# Shaping a minibinder against a nucleotidyltransferase domain protein

The target is Polymerase beta nucleotidyltransferase domain-containing protein.

Target sequence: MLKGKSKIEEKITIATDYLKSLGCKEIILFGSLAIGDADEFSDIDLAVSGISPRTYFKTVTEISSKVGCKVDLITMDYISENFREKIRKEGRTLYAK

Starting binder sequence: SELRELYRRELQRKFNEIEEIMEEIEERVEELDDEELDRKYERAFSIFMQIATSKYQGLFPEFYKAADEAIKKLAELEELAERKGLQ

Here is the predicted structure of the unmutated complex.
């Protein structure tokens, strides 16, 4: 249990570093991990801003392999304001320029 | 039901449009400039967001495979376009 949480935090760091290398402006963790209801098999749910649609499709196909677990990625740039507000209120900011 | 079939046809039309976009990109990858490519990718992404926010996306699991395949193809086409641009 504790070992699994420590490993998931390492994976979150790997994901964050990868997304920063792509030029993201903001990275928000949301979903079960953000509310502390996660185990070692939990998906990593990330919302990002500052990547183009061209970059997004490549990123979403690569990120899970780079991280070593399932990463669900959404971009905040092209979603409704209601969804953005929900993500910001419920999520935890991992990175902001 | 007739309503369920209407929704299926609606989703199929959206995936058909995505496939048309991918075919245009693949056929013209050496000719498209960055602005044209950006517009095509923005349109494809817009269609995916329409699908993702539809009330009906969970009703038709057969479209999950089509979505995954289209996402992978779009990623491959971007890599190809990027490599061509470097030459």
């Amino acid at each position: 249990m504790l070992k699994g949480k420590s490993k998931i935090e390492e994976k979150i760091t790997i994901a964050t570093d990868y997304l920063k290398s792509l030029g993201c402006k903001e990275i928000i963790l949301f979903g079960s991990l953000a509310i502390g209801d996660a185990d070692e098999f939990s998906d990593i749910d990330l919302a990002v801003s500052g990547i183009s649609p061209r970059t997004y499709f490549k990123t979403v196909t690569e990120i899970s392999s780079k991280v070593g677990c399932k990463v669900d990625l959404i971009t905040m740039d092209y979603i409704s304001e209601n969804f953005r507000e929900k993500i910001r209120k419920e999520g935890r900011t991992l990175y902001a320029k | 039901s007739e309503l369920r079939e209407l929704y299926r046809r609606e989703l199929q039309r959206k995936f058909n449009e995505i496939e048309e976009i991918m075919e245009e990109i693949e056929e013209r990858v050496e000719e498209l400039d960055d602005e044209e490519l950006d517009r095509k990718y923005e349109r494809a992404f817009s269609i995916f967001m329409q699908i993702a926010t539809s009330k009906y996306q969970g009703l038709f699991p057969e479209f999950y495979k089509a979505a995954d395949e289209a996402i992978k193809k779009l990623a491959e086409l971007e890599e190809l376009a990027e490599r061509k641009g470097l030459q």

Every structure here is computed, and every binding outcome is inferred from those models rather than measured.

## Two binder helices facing target Phe57

The first step makes three mutations in helix 2 of the starting design, our initial template: Leu37→Glu, Tyr41→Lys and Phe45→Met. Leu37 rests against target Arg54, Tyr41 against target Pro53, Arg54 and Phe57, and Phe45 against a target patch formed by Pro53, Tyr56, Phe57, Thr75 and Tyr78.

Predicted binding is far weaker, and the template stays. The variant has no reliable placement on the target, so its contacts cannot be read. Removing two rings and a leucine probably costs nonpolar packing, though the three effects cannot be separated.

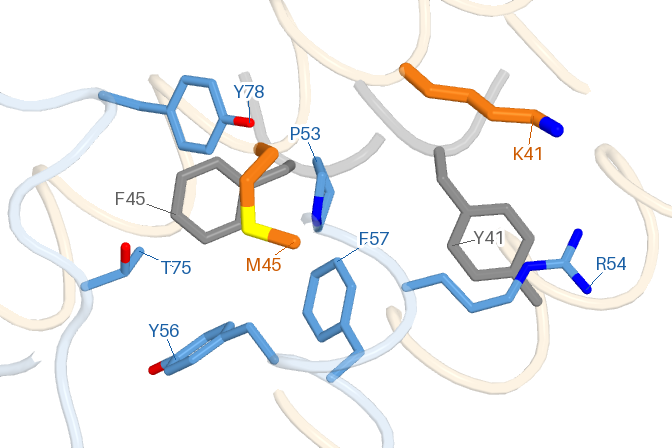
Phe45→Met and Tyr41→Lys, with old side chains in gray, new ones in orange, and target Pro53, Arg54, Tyr56, Phe57, Thr75 and Tyr78 in blue. Only one of the repeated predictions is pictured each time, with dashes for its possible hydrogen bonds; some don't hold up in repeat predictions, and the text doesn't count them.

Step 2 tries Ala75→Arg in binder helix 3, where the alanine lies against target Lys58. This variant is expected to be a much weaker binder and is dropped. No trustworthy complex emerges. Arginine may be too large for the space, and it would bring a positive charge close to the target's lysine.

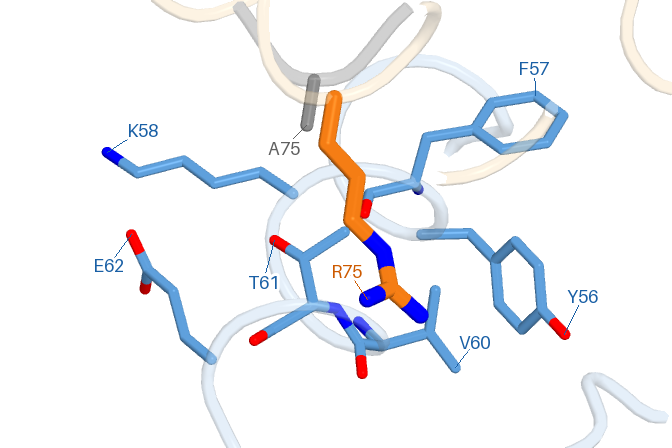
Ala75→Arg, overlaid on the template's pose, near target Phe57, Lys58 and Thr61.

Step 3 combines Phe45→Trp and Phe48→Gly in helix 2 with Ile71→His in helix 3. All three original residues touch target Phe57, and Phe45 also covers the neighboring patch.

The combination is computed to be highly unfavorable, leaving the binding mode uncertain and the template unchanged. Each mutation could contribute: tryptophan needs more room, glycine removes a ring and tends to destabilize helices, and histidine puts a polar ring into a nonpolar contact.

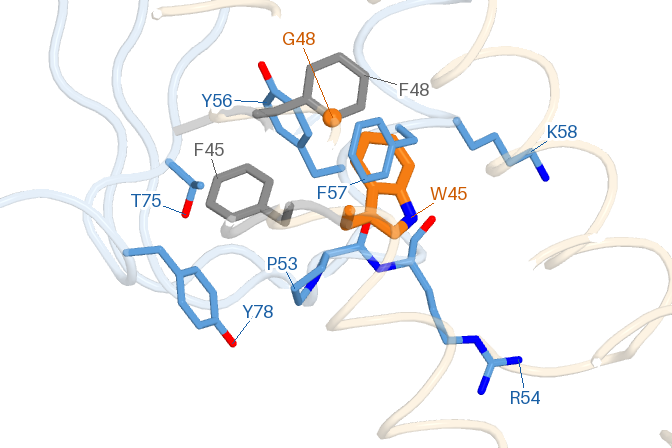
Phe45→Trp and Phe48→Gly, overlaid on the template's pose, with target Pro53, Tyr56, Phe57 and Tyr78.

Step 4 makes Ala70→Val at a helix 3 position with no consistent target contact. The mutation is predicted to improve binding, and Val70 joins the template.

The valine makes no steady contact either, but binder Phe48 now reaches target Tyr56. The effect is therefore likely indirect. A larger side chain may adjust how the binder's helices sit together, and so how they present their interface residues.

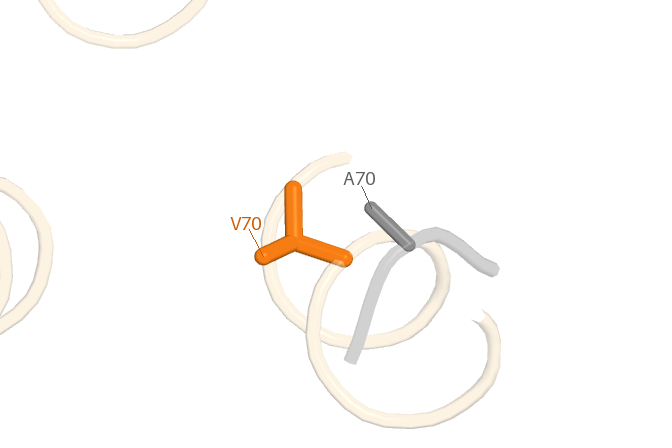
Ala70→Val, with no target residue near enough to be drawn.

Step 5 tests Ala75→Leu. In the current template, this alanine touches target Phe57 and Lys58. Predicted binding is much weaker, so alanine stays, and the variant cannot be placed with confidence. Since uncharged leucine fares as poorly as arginine, size is a better shared explanation than charge. Helix 3 probably approaches the target too closely here for a bulky side chain.

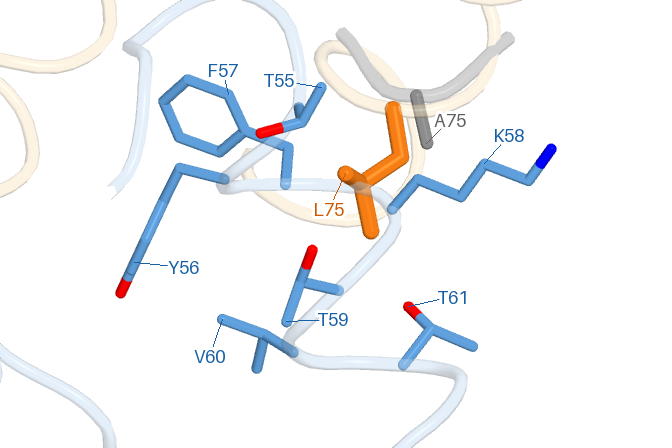
Ala75→Leu, superposed on the template's pose, beside target Phe57, Lys58 and Thr61.

Step 6 introduces Phe45→His in helix 2, where the phenyl ring contacts target Pro53, Tyr56, Phe57, Thr75 and Tyr78. The variant is expected to be a stronger binder and becomes the template.

His45 keeps all those neighbors and adds a hydrogen bond to target Thr75. Nearby, binder Met49 trades its contact with target Thr75 for one with target Ile79. Histidine seems to suit this patch because its flat ring can pack among aromatic residues while its nitrogens offer the threonine a polar partner.

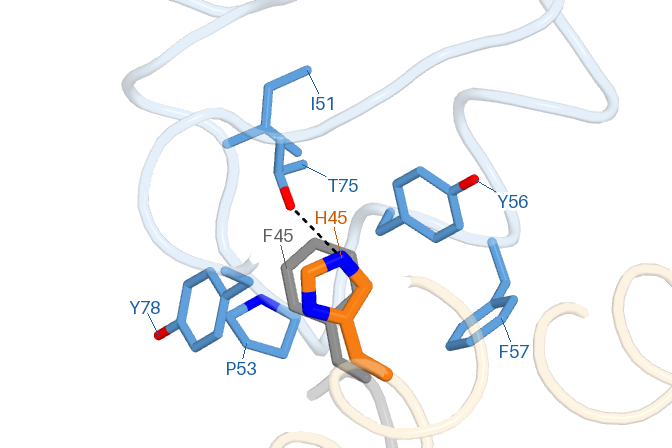
Phe45→His among target Pro53, Tyr56, Phe57, Thr75 and Tyr78.

## A binder loop and the edge near target Pro53 and Arg54

Step 7 makes Gln57→Leu in a binder loop, where the glutamine has no lasting contact with the target. The mutation is predicted to impair binding severely and is not kept. There is no dependable model of the complex, and the template's contacts do not explain the loss.

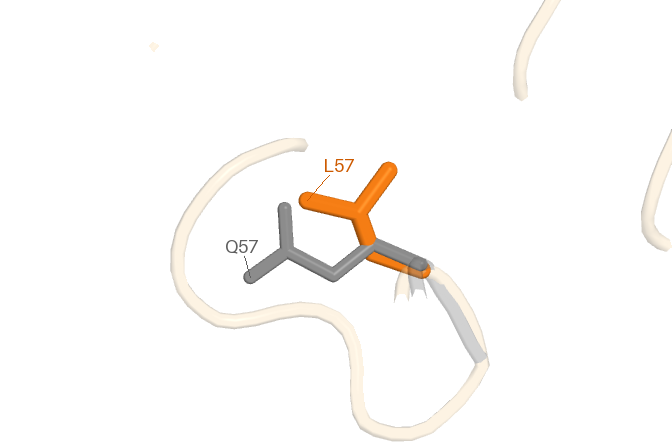
Gln57→Leu, overlaid on the template's pose, with no target residue close enough to show.

Step 8 tries Asp34→Asn in helix 2. This aspartate forms a salt bridge with target Arg54 in the starting design, but only grazes it in the current template.

The mutation is computed to be strongly unfavorable, so Asp34 stays. The variant's position on the target is unresolved. So faint a contact hardly accounts for so large an effect, although the negative charge may help attract the target's arginine from a distance.

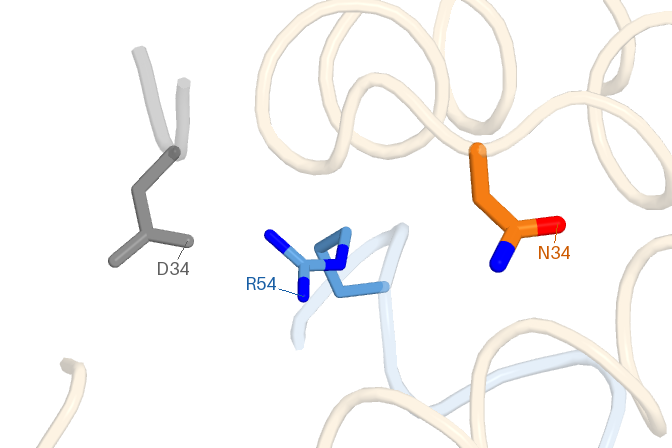
Asp34→Asn, superposed on the template's pose, with target Arg54.

Step 9 joins Glu42→Leu in helix 2 with Ile71→His and Ala75→Glu in helix 3. Glu42 lies against target Pro53 and Tyr78, Ile71 against target Phe57 and Val60, and Ala75 against target Phe57 and Lys58.

Predicted binding is far weaker, with no credible docked arrangement, and the set is discarded. Enlarging binder position 75 is a reasonable suspect after steps 2 and 5, but the other two mutations may also contribute.

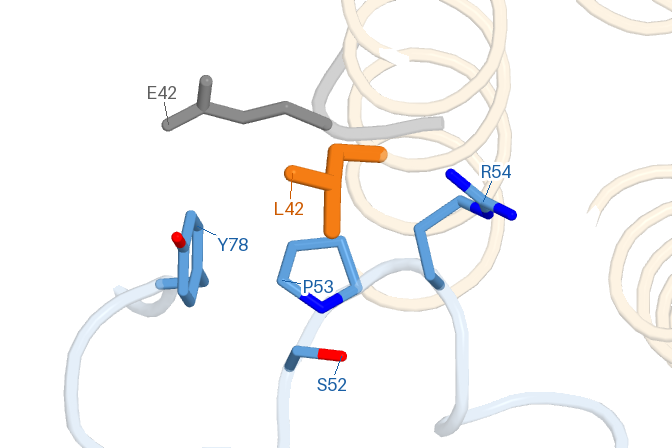
Glu42→Leu, overlaid on the template's pose, near target Pro53, Arg54 and Tyr78.

## Helix 3 along target Phe57, Lys58 and Val60

Step 10 makes Ile71→Thr alone, at the binder's contact with target Phe57 and Val60. Predicted binding is about the same, and the template keeps isoleucine.

Thr71 touches the same target residues, while binder Glu78 gains a contact with target Lys58. Threonine branches at the same carbon as isoleucine, which may let it preserve the packing despite being smaller and more polar.

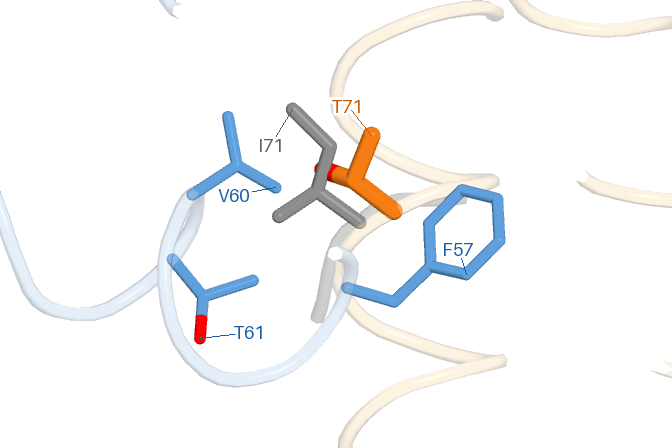
Ile71→Thr beside target Phe57, Val60 and Thr61.

Step 11 tests Glu78→Ala further along helix 3. The glutamate leans on target Arg54, though without the salt bridge it has in the starting design. The mutation is computed to be roughly neutral and is not carried forward.

Ala78 touches target Arg54 and Lys58. Binder Ser46 gains a contact with target Tyr78, while binder Phe48 loses target Tyr56 and binder Ala75 loses target Phe57. These shifts may offset each other, and a negative charge at binder position 78 appears dispensable.

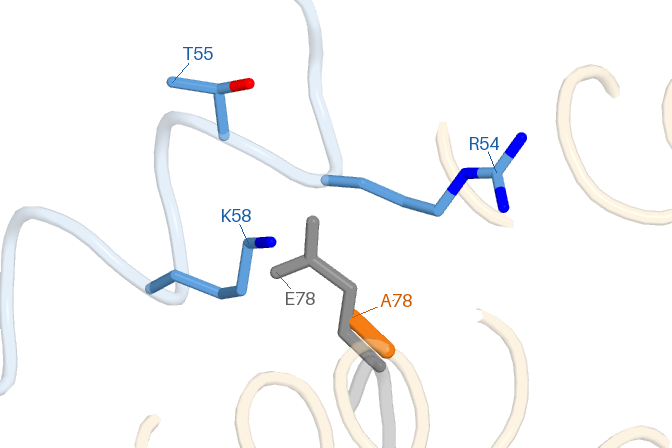
Glu78→Ala with target Arg54, Thr55 and Lys58.

Step 12 brings together Leu74→Gln, Ala75→Val and Glu79→Arg, all in helix 3. Leu74 contacts target Phe57, Ala75 contacts target Phe57 and Lys58, and Glu79 has no regular partner on the target.

The variant is expected to be a far weaker binder and is set aside. Its contacts cannot be modelled reliably. Glutamine may spoil a nonpolar contact, valine may crowd the alanine's space, and arginine adds positive charge near a basic stretch of the target.

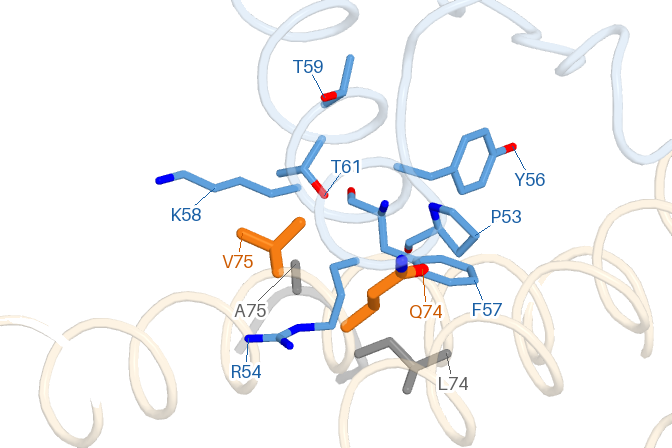
Ala75→Val and Leu74→Gln, overlaid on the template's pose, with target Arg54, Phe57 and Lys58.

## Charged and nonpolar contacts across both helices

Step 13 combines Asp38→Asn in helix 2 with Ile71→Thr and Glu79→Asp in helix 3. Asp38 forms a salt bridge with target Arg54, Ile71 touches target Phe57 and Val60, and Glu79 makes no persistent contact.

Together they are predicted to impair binding greatly, and the template stands. No convincing bound arrangement appears. Because Thr71 alone is tolerated, losing the Asp38 salt bridge is the likeliest cause, though Asp79 or the combination itself cannot be excluded.

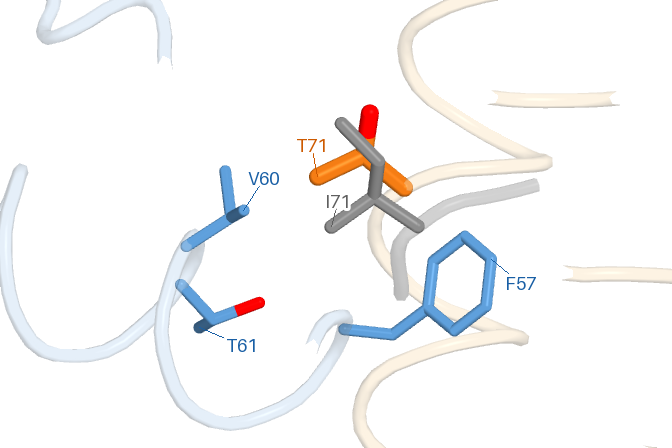
Ile71→Thr, with the variant superposed on the template's pose, beside target Phe57, Val60 and Thr61.

Step 14 makes His45→Phe, Met49→Gln and Ala52→Lys in helix 2. His45 sits in the aromatic patch and hydrogen-bonds to target Thr75. Met49 lies across target Tyr56, Ile74, Tyr78 and Ile79, and Ala52 just brushes target Ile74. Predicted binding is weaker, so none of these is kept.

Phe45 retains the packing but lacks the hydrogen bond. Gln49 hydrogen-bonds to target Tyr56 and the backbone of target Thr75 and still touches target Tyr78, but leaves both isoleucines. Lys52 forms a salt bridge with target Asp72. The new polar contacts apparently do not make up for reversing step 6 and giving up methionine's nonpolar packing, perhaps because polar groups must shed water before they can pair.

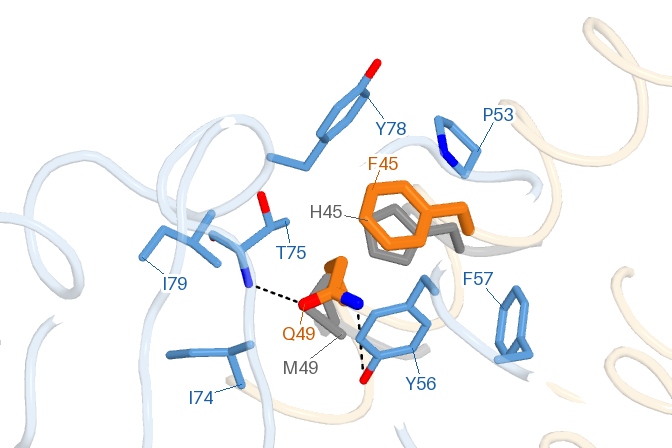
His45→Phe and Met49→Gln with target Tyr56, Phe57, Ile74, Thr75, Tyr78 and Ile79.

Step 15 combines Lys55→Pro in a binder loop with Ile71→Thr and Glu78→Ile in helix 3. Lys55 has no stable target contact, Ile71 touches target Phe57 and Val60, and Glu78 rests on target Arg54. The combination is computed to be favorable, and all three enter the template.

Pro55 makes no steady contact, Thr71 keeps the isoleucine's partners, and Ile78 spans target Arg54, Phe57 and Lys58. Binder Ala44, Ser46 and Met49 gain contacts with target Phe57, Tyr78 and Thr75, respectively. Meanwhile, binder Leu37 leaves target Arg54, and binder Tyr41 leaves target Pro53 and Phe57.

Ile78 may help by covering the target's ring and the hydrocarbon stems of its basic residues, while proline may stiffen the loop. Neither is tested alone, so the gain belongs to the set.

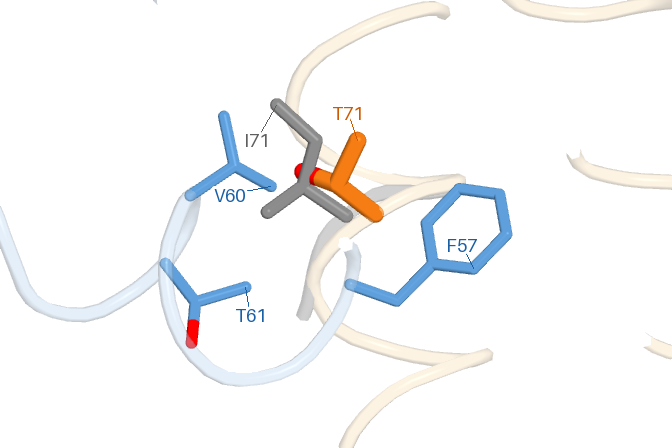
Ile71→Thr facing target Phe57, Val60 and Thr61.

Step 16 tries Tyr41→Trp in helix 2 with Thr71→Leu and Glu82→Tyr in helix 3. Tyr41 now lies against target Arg54, Thr71 contacts target Phe57 and Val60, and Glu82 forms salt bridges with target Arg54 and Lys58.

The variant is expected to be a much weaker binder, and the template is retained. With no well-defined complex to inspect, plausible causes are the loss of the Glu82 salt bridges and crowding by larger side chains.

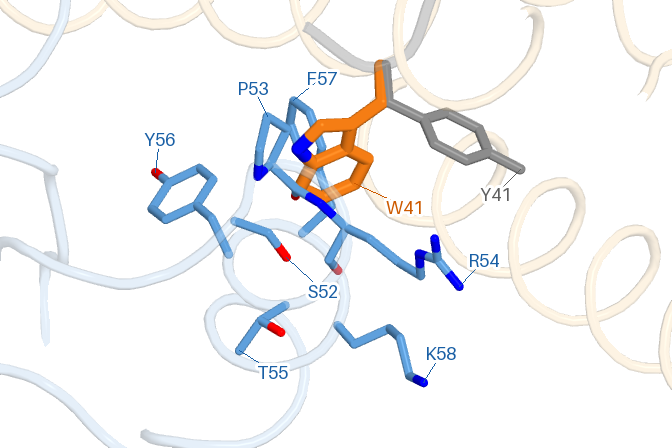
Tyr41→Trp, overlaid on the template's pose, near target Pro53, Arg54 and Phe57.

## The interface as a whole

The best design is the template from step 15, carrying Phe45→His, Lys55→Pro, Ala70→Val, Ile71→Thr and Glu78→Ile. Its predicted binding is far stronger than that of the starting design, and its interface is modelled with confidence.

Final binder sequence: SELRELYRRELQRKFNEIEEIMEEIEERVEELDDEELDRKYERAHSIFMQIATSPYQGLFPEFYKAADEVTKKLAELIELAERKGLQ

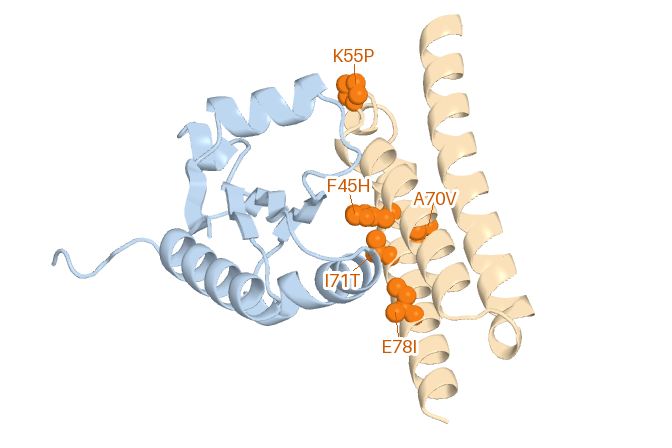
The final complex, with the target in pale blue, the binder in pale orange, and side chains that differ from the start as orange spheres.

The predictions favor a binder that covers the target's aromatic surface with two helices. At binder position 45 they prefer histidine, a ring that both packs and hydrogen-bonds to target Thr75. A flexible nonpolar side chain, Met49, suits the adjoining surface around target Ile74 and Ile79. Binder Thr53 extends the contact to target Phe83, while binder Glu42 and Gln50 hydrogen-bond to target Tyr78.

Around target Phe57, the favored side chains are mostly nonpolar: binder Ala44, Phe48, Leu74 and Ile78, with threonine or isoleucine at 71. Target Arg54 and Lys58 appear to want acidic partners, with binder Asp38 pairing with the arginine and Glu82 with both. Away from the target, the predictions favor Val70 and accept Pro55 as part of a set.

They argue against enlarging binder Ala75, neutralizing Asp34 or putting leucine in place of Gln57, each of which is computed to be very costly alone. With less certainty, because those mutations come in groups, they also discourage removing the salt bridges of binder Asp38 and Glu82 or exchanging the nonpolar packing of Met49 and Leu74 for polar side chains.